Side-chain requirements of a nanobody designed against peptide deformylase

The target was a bacterial peptide deformylase: MSTLPILKWPDPRLAQPCAPVQDPGTLDQLVTDMFETMYAAPGRGLAAPQVGVMTRLFVMDAGWKTGEMTPLVCINPAIRSASEDLATGEEGCLSVPGVTAQVARARQITLGFTDLSGQPQELALSGAAAIIAQHELDHLDGVMHFDRLEEAARAALLAEYDRARGA

The starting binder was a 121-residue nanobody: QVQLVESGGGLVQAGGSLRLSCAASGFSSRGLYMGWYRQAPGKQRELVAAIILDDLPFYADFVKGRFTISRGNAKNTVYLQMNSLSVEDTAVYYCATVSQGVLDDDISAYWGQGTQVTVSS

The predicted pose of the binder on its target:
């Protein structure tokens, strides 16, 4: 078990859609490493493309920073339904360190996915868990949180990011 | 239905050791997470240790190498080996897991009934 390097924007893999997982039974070590990487960063979510693996997999744990761990592994995830009600909140991204964005997300979703045993699952998510799952699912489509912003806000965030990393 | 049964608690002198175990049953899918929490009277429940999958452990800062979490061969059993116990470790210890079941309202934690650990000076 080990931490994995987290790719940083503008690595082109972060803008690429990921391929479906065909055999969940091969993922145990990657999932273990992704959780270790997420917790060490620290973060509440991590998608496979952020560690250079271009497959439709993410991990998350919405509760661990507040003392109740709620780890979740999502293979081939899809939103089955989303509330019309939106919440705008501050989002950071492990691949864009040092800056945050105000992003609108559905307050509630139903998330379908395959678990590590290969079994289909559905979860109704709300609050932080809903926000994190939407963020991580976007990564699997090559969509960054700043891609959800108006053009001027996007440009401002990326300029701030360039200053934070000394580009 | 998920059921969690803790055992191994008891009275022990400071500096002593105990091994807690937790057996989980009723999962509809592979258990991802097993954790130990504790609650002393009048205090909030706090994480002690957790294990993700087979072998990724996490420990609260106060553990400081005194406790070790591990899974059993059946993977639905988790152990907490507690060494160098002090009076501050006196609490009810709870085993926990999370459901990844279909149509849950949110990610839900499941808790055992707890096992008492009492450390005397």
């Amino acid at each position: 078990m080990s931490t994995l390097p987290i790719l940083k924007w503008p690595d082109p893999r972060l803008a690429q859609p990921c391929a479906p997982v065909q055999d969940p039974g091969t993922l145990d070590q990657l999932v273990t490493d992704m959780f270790e990487t997420m917790y060490a960063a620290p973060g509440r979510g991590l998608a496979a493309p952020q560690v250079g693996v271009m497959t439709r997999l993410f991990v998350m744990d919405a509760g661990w920073k507040t003392g109740e761990m709620t780890p979740l592994v999502c293979i081939n995830p899809a939103i089955r339904s989303a509330s019309e009600d939106l919440a705008t909140g501050e989002e950071g991204c492990l691949s864009v360190p040092g800056v945050t964005a105000q992003v609108a997300r559905a307050r509630q979703i139903t998330l379908g996915f395959t678990d590590l045993s290969g079994q289909p699952q559905e979860l109704a998510l709300s609050g932080a868990a809903a926000i994190i799952a939407q963020h991580e699912l976007d990564h699997l489509d090559g969509v960054m949180h700043f891609d959800r912003l108006e053009e001027a806000a996007r440009a401002a965030l990326l300029a701030e990011y360039d200053r934070a990393r000394g580009a | 239905q998920v059921q969690l049964v803790e055992s191994g608690g008891g009275l022990v002198q400071a500096g002593g050791s105990l091994r807690l175990s937790c057996a989980a049953s009723g999962f509809s899918s592979r258990g991802l997470y097993m954790g130990w929490y504790r609650q002393a009277p009048g205090k909030q429940r706090e994480l002690v240790a957790a294990i993700i999958l087979d072998d990724l452990p996490f420990y609260a800062d106060f553990v400081k190498g005194r406790f070790t979490i591990s899974r059993g061969n059946a993977k639905n059993t988790v152990y907490l080996q507690m060494n160098s116990l002090s009076v501050e470790d006196t609490a009810v210890y709870y085993c926990a897991t999370v459901s990844q079941g279909v149509l849950d309202d949110d990610i839900s934690a499941y808790w055992g009934q707890g096992t008492q650990v009492t450390v005397s000076s």

The site comprised a target helix spanning Asp28 to Tyr39, a loop bearing Glu68 to Pro71, and strands containing Leu72 and Gln121 to Leu125. Of the binder's recognition loops, CDR1 and CDR2 met the helix and loop, while CDR3 reached the strands. Numbering is sequential along each chain and follows no antibody scheme. All structures and effects reported here were computed rather than measured. Each round modified the current lead, initially the starting binder.

Taken on its own, the first swap, Tyr33→Phe in CDR1, appeared neutral for predicted binding and was not kept. Both rings rested against target Met69 and Pro71, suggesting that the hydroxyl added little on this nonpolar patch.

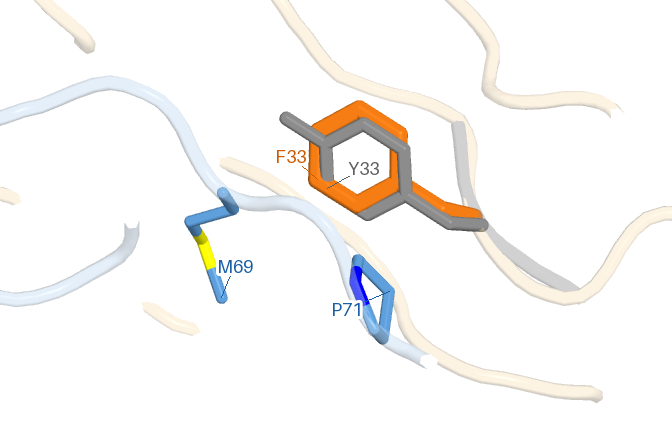
Tyr33→Phe beside target Met69 and Pro71, with the old side chain gray, the new one orange and target residues blue. Throughout, dashed lines are the polar contacts of just the one model drawn; the text follows the consensus of the predictions, so the two can differ.

Predicted affinity after Gly101→Val in CDR3 stood far below that of the current lead. Glycine had grazed target Gln121, Glu122 and Leu123, whereas the variant could not be placed reliably. A branched side chain may have lacked room there, or prevented a backbone shape accessible to glycine.

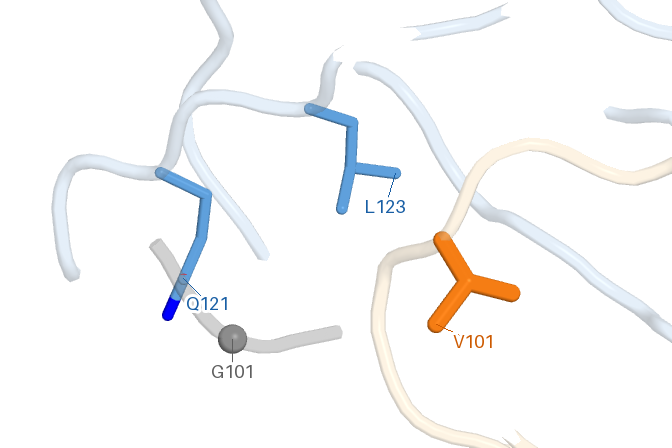
Gly101→Val, laid onto the earlier pose, near target Gln121 and Leu123.

Following Phe58→Ile in CDR2 and Gln100→Ile in CDR3, modelled affinity decreased relative to the current lead. Position 58 exchanged target Met69 for Tyr39, while position 100 went from packing against target Leu72 to merely brushing it and Leu123. Isoleucine may have lacked the reach of either original residue, but the two effects could not be separated.

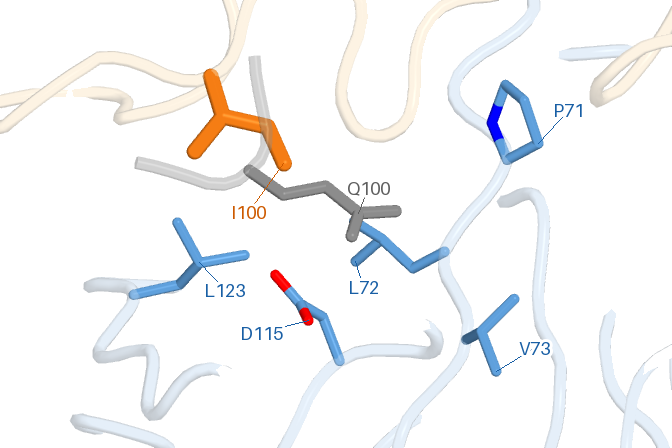
Gln100→Ile with target Pro71, Leu72, Val73, Asp115 and Leu123.

The next round concerned Asp106→Ala in CDR3. It left predicted binding about the same and was not retained. Aspartate had hydrogen-bonded to target Ser126 and, backbone to backbone, to Ala124. Alanine made no lasting contact, so those bonds seemed dispensable.

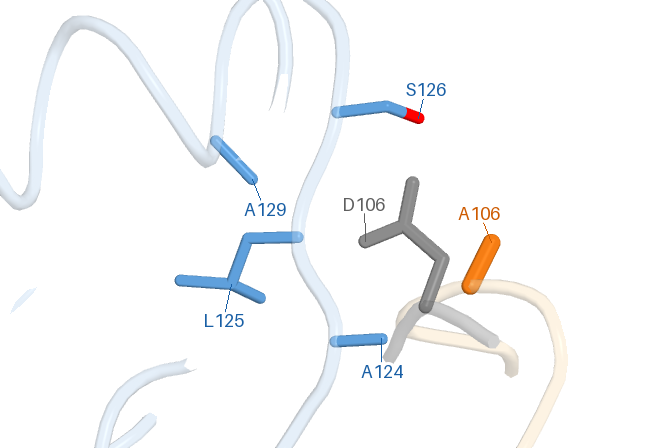
Asp106→Ala with target Ala124, Leu125, Ser126 and Ala129.

In isolation, Asp105→Asn in CDR3 was predicted to favor binding, and the variant became the current lead. Aspartate had lightly touched target Ala124 and Leu125, and asparagine only grazed Ala124. The swap removed a negative charge with little change in size, but the contacts did not explain the gain.

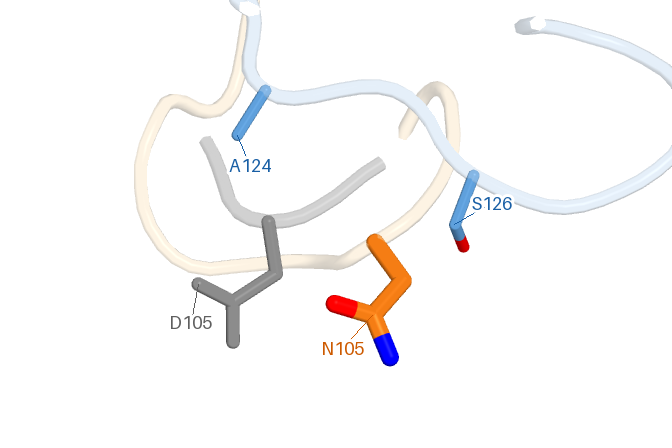
Asp105→Asn near target Ala124 and Ser126.

Computed affinity after Tyr33→Phe and Asp106→Ser lay below that of the current lead. Position 33 still met target Met69 and Pro71, while position 106, only loosely engaged in this lead, shifted from target Ala124 and Ser126 toward Leu123. Binder Arg30 lost its backbone hydrogen bond to target Ser117, and binder Leu32 left target Phe35. Although Phe33 had been tolerated earlier, serine's effect could not be distinguished from that of the combination.

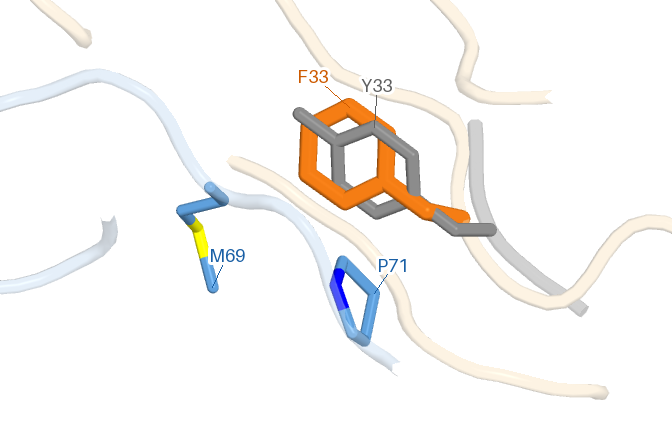
Tyr33→Phe with target Met69 and Pro71.

Following Gln100→Pro, expected affinity fell against the current lead. Packing against target Leu72 gave way to glancing contacts with Phe113, Gln121 and Leu123. Losing Leu72 may have mattered, as may proline's restriction of the CDR3 backbone.

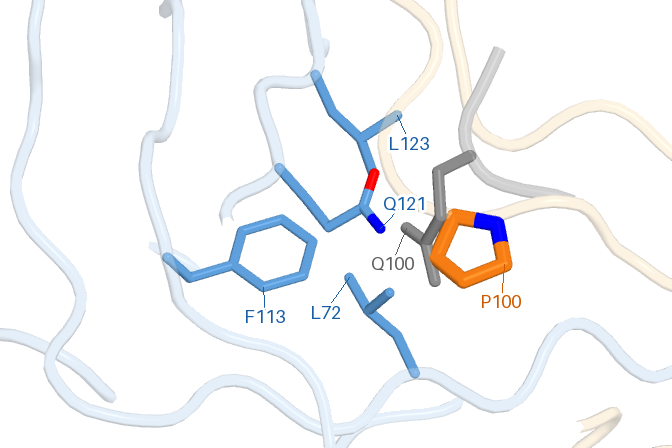
Gln100→Pro among target Leu72, Phe113, Gln121 and Leu123.

Another round paired Arg30→His in CDR1 with Ala109→Lys in CDR3. Predicted binding hardly changed, and the current lead stayed. Histidine gave up arginine's salt bridge with target Asp28 and the backbone hydrogen bond to Ser117. Lysine, replacing an alanine with no stable contact, formed a salt bridge with target Glu68 and a hydrogen bond to the Met69 backbone. Gain and loss may have cancelled, or both may have been small.

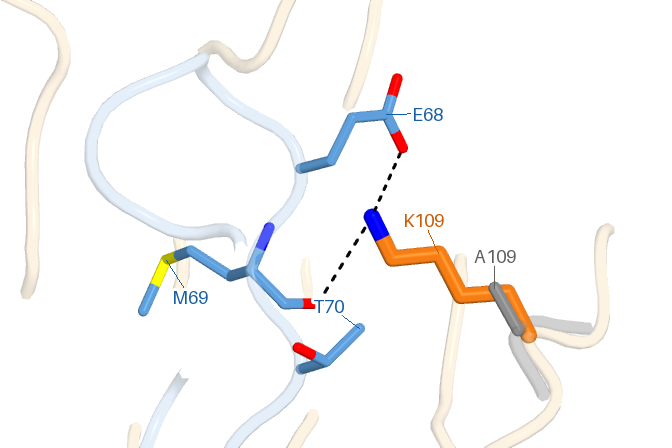
Ala109→Lys beside target Glu68, Met69 and Thr70.

Taken together, Asp55→Ser in CDR2 and Val102→His in CDR3 appeared to favor binding in the model, and both entered the current lead. Position 55 skimmed target Met1 as well as its earlier neighbor Thr32, and position 102 skimmed target Gln121 as well as Glu122. Removing a negative charge near the acidic helix could have helped, as could a polar residue beside the polar strand, but neither swap was tested alone.

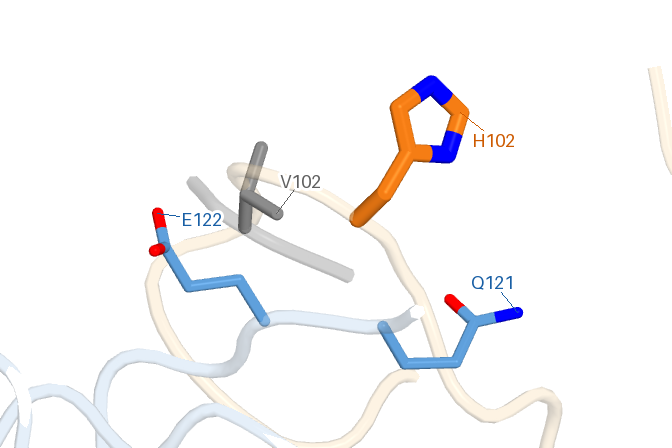
Val102→His near target Gln121 and Glu122, with the old binder laid onto the new pose.

Predicted affinity after Leu53→His in CDR2 stood far beneath that of the current lead. Leucine had nestled against target Asp28, Val31, Thr32 and Leu116, and histidine retained all but Thr32. The penalty plausibly reflected a polar, flat ring fitting poorly against the aliphatic Val31 and Leu116. Binder Arg30 also lost its bond to target Ser117.

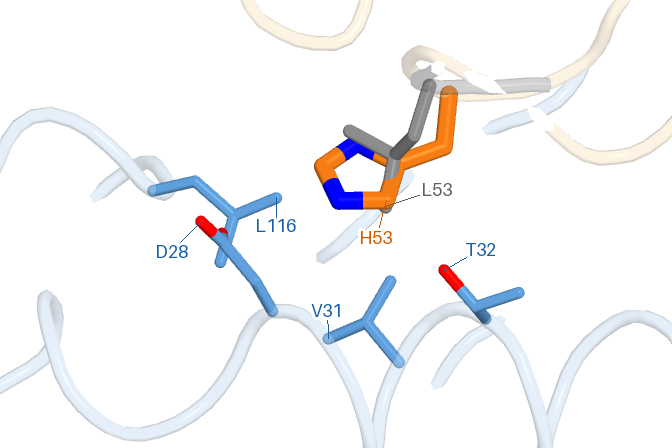
Leu53→His among target Asp28, Val31, Thr32 and Leu116.

With the current lead as reference, modelled affinity following Phe58→Tyr and the CDR3 swap Ile107→Met decreased sharply. The ring at position 58 kept target Trp64 and Met69 but lost Tyr39, and position 107 moved from target Thr70 and Leu125 to Leu72 and Leu123. Binder Leu32, Ile52 and Leu53 also lost packing. The added hydroxyl, the longer and more flexible methionine, or both may have disturbed the overall fit.

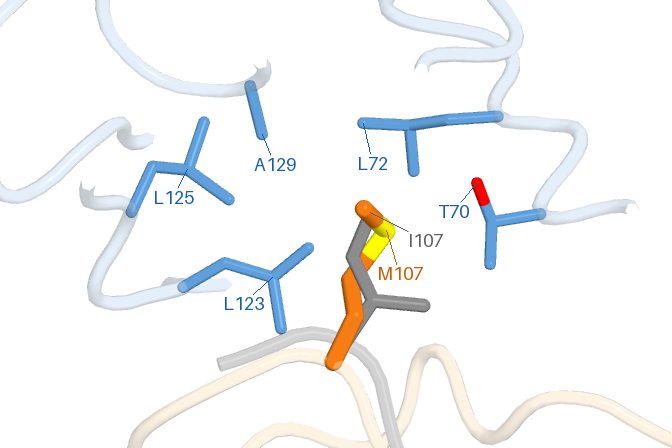
Ile107→Met with target Thr70, Leu72, Leu123, Leu125 and Ala129.

The subject of the following round was Leu56→Ala in CDR2. It greatly weakened predicted binding. Leucine had covered target Met1, Phe35 and Glu36, whereas alanine reached only Met1. New hydrogen bonds from binder Asp106 to target Ser126 did not compensate, suggesting that nonpolar bulk against the helix mattered more.

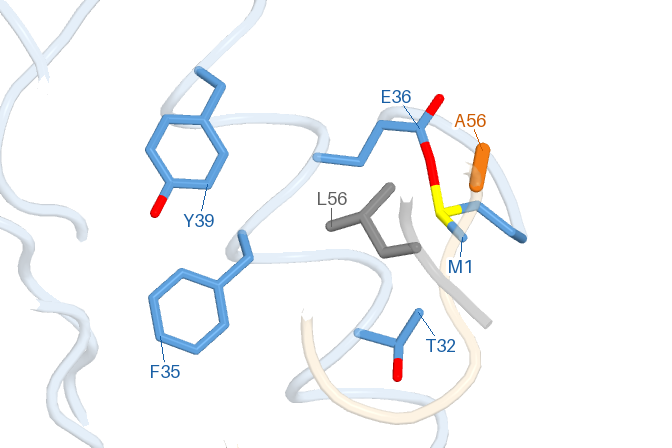
Leu56→Ala with target Met1, Thr32, Phe35, Glu36 and Tyr39.

As a pair, Leu56→Ala and Phe58→Lys were predicted to disfavor binding strongly. Alanine again retained only target Met1, and lysine kept target Tyr39 but not phenylalanine's contacts with Trp64 and Met69. A charged chain seemed ill suited to that hydrophobic surface, but Ala56 alone had already caused a large loss, leaving lysine's share uncertain.

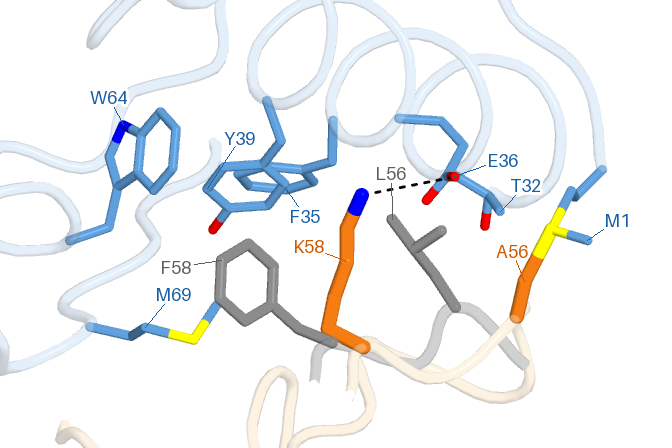
Leu56→Ala and Phe58→Lys with target residues including Met1, Phe35, Tyr39, Trp64 and Met69.

Expected affinity after Arg30→Lys and Gly101→Pro lay far below that of the current lead. No dependable placement emerged, so the fate of arginine's salt bridge to target Asp28 and glycine's light strand contacts was unknown. Lysine preserved the charge, and the resemblance to the Val101 result pointed toward loss of glycine, without isolating it.

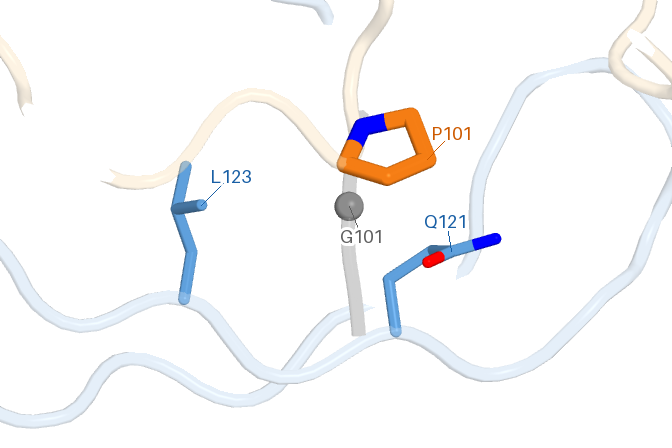
Gly101→Pro near target Gln121 and Leu123.

Following Asp106→Ser and Ile107→Leu, computed affinity increased, and both swaps were carried into the current lead. Serine grazed target Leu123 and Ala124 without aspartate's backbone hydrogen bond to Ala124. Leucine met target Thr70 and Leu125, just as isoleucine had. A subtler fit or reduced negative charge might have contributed, although the contacts offered no clear explanation and Ser106 had earlier been part of an unfavorable pair.

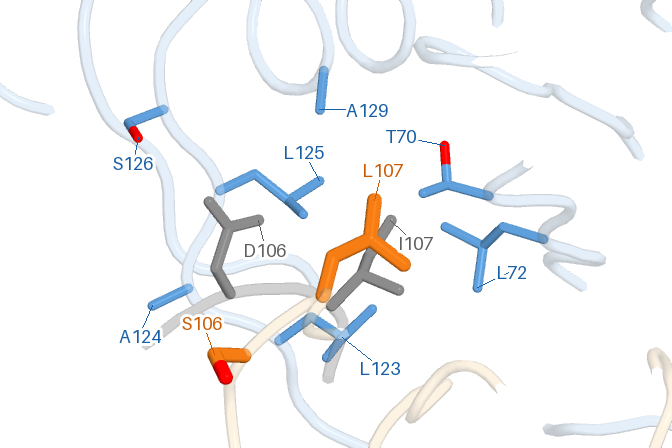
Asp106→Ser and Ile107→Leu with target residues including Thr70, Leu123, Ala124 and Leu125.

Next came Asp104→Arg in CDR3. It weakened predicted binding. Aspartate had just touched target Leu123, and arginine found no regular partner. Binder Gln100 also lost the hydrogen bond it made in the current lead to the backbone of target Pro71, suggesting that the larger, oppositely charged residue acted indirectly through the loop.

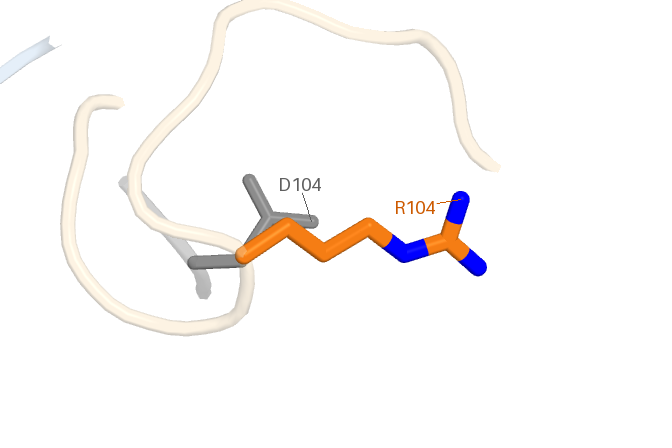
Asp104→Arg, with no target residue near enough to be drawn.

In combination, Gln100→Leu and Leu103→Ser in CDR3 appeared to disfavor binding in the model. Leu100 settled against target Gln121 and Leu123, abandoning glutamine's bond to Pro71 and packing on Leu72, and binder Leu107 lost target Leu125. Position 103 made no persistent contact before or after. Position 100 was thus the likelier cause, although an effect of Ser103 on loop shape remained possible.

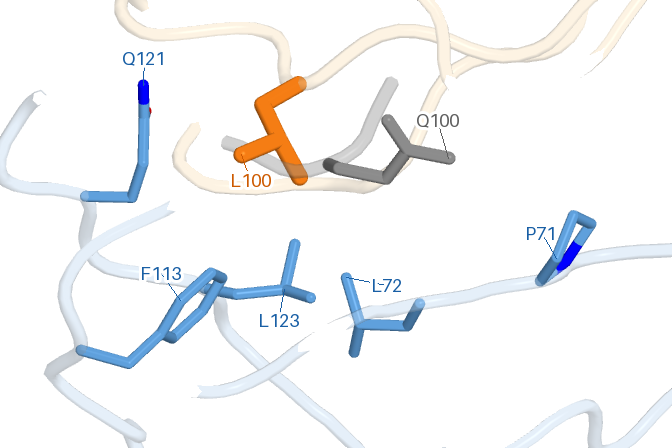
Gln100→Leu with target Pro71, Leu72, Phe113, Gln121 and Leu123.

The best design overall carried Asp55→Ser, Val102→His, Asp105→Asn, Asp106→Ser and Ile107→Leu. Its interface was modelled with confidence, and its predicted binding far exceeded that of the starting binder.

Its sequence was: QVQLVESGGGLVQAGGSLRLSCAASGFSSRGLYMGWYRQAPGKQRELVAAIILDSLPFYADFVKGRFTISRGNAKNTVYLQMNSLSVEDTAVYYCATVSQGHLDNSLSAYWGQGTQVTVSS

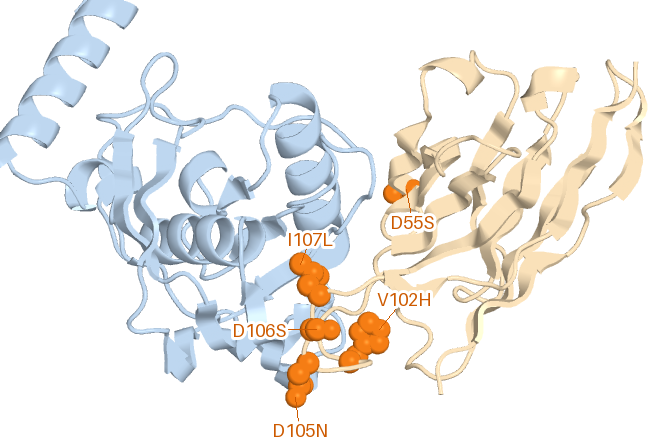
The final complex, with the target pale blue, the binder pale orange and side chains that differ from the start as orange spheres.

Against this target, the predictions favored a hydrophobic CDR2, with binder Leu53 against target Val31 and Leu116, and binder Leu56 against target Met1 and Phe35. Binder Phe58 on target Trp64 and Met69 also seemed worth keeping, although it was only replaced in paired swaps. Binder Leu32, Ile52 and an aromatic ring at position 33 surrounded target Pro71, while framework Tyr37 and Leu47 engaged target Met69. Of these, only position 33 was varied.

In CDR3, the predictions favored glycine at 101, glutamine at 100 to reach target Pro71 and Leu72, and a branched aliphatic residue at 107 against target Thr70 and Leu125. Binder His102 and Asn105 supplied backbone hydrogen bonds to target Gln121 and Ala124, respectively. Every improvement removed an aspartate, yet Ala106 was neutral and Arg104 unfavorable, so shedding negative charge was no general rule. The changes the predictions most clearly advised against were a polar ring at binder position 53, a shortened side chain at 56, and replacement of Gly101.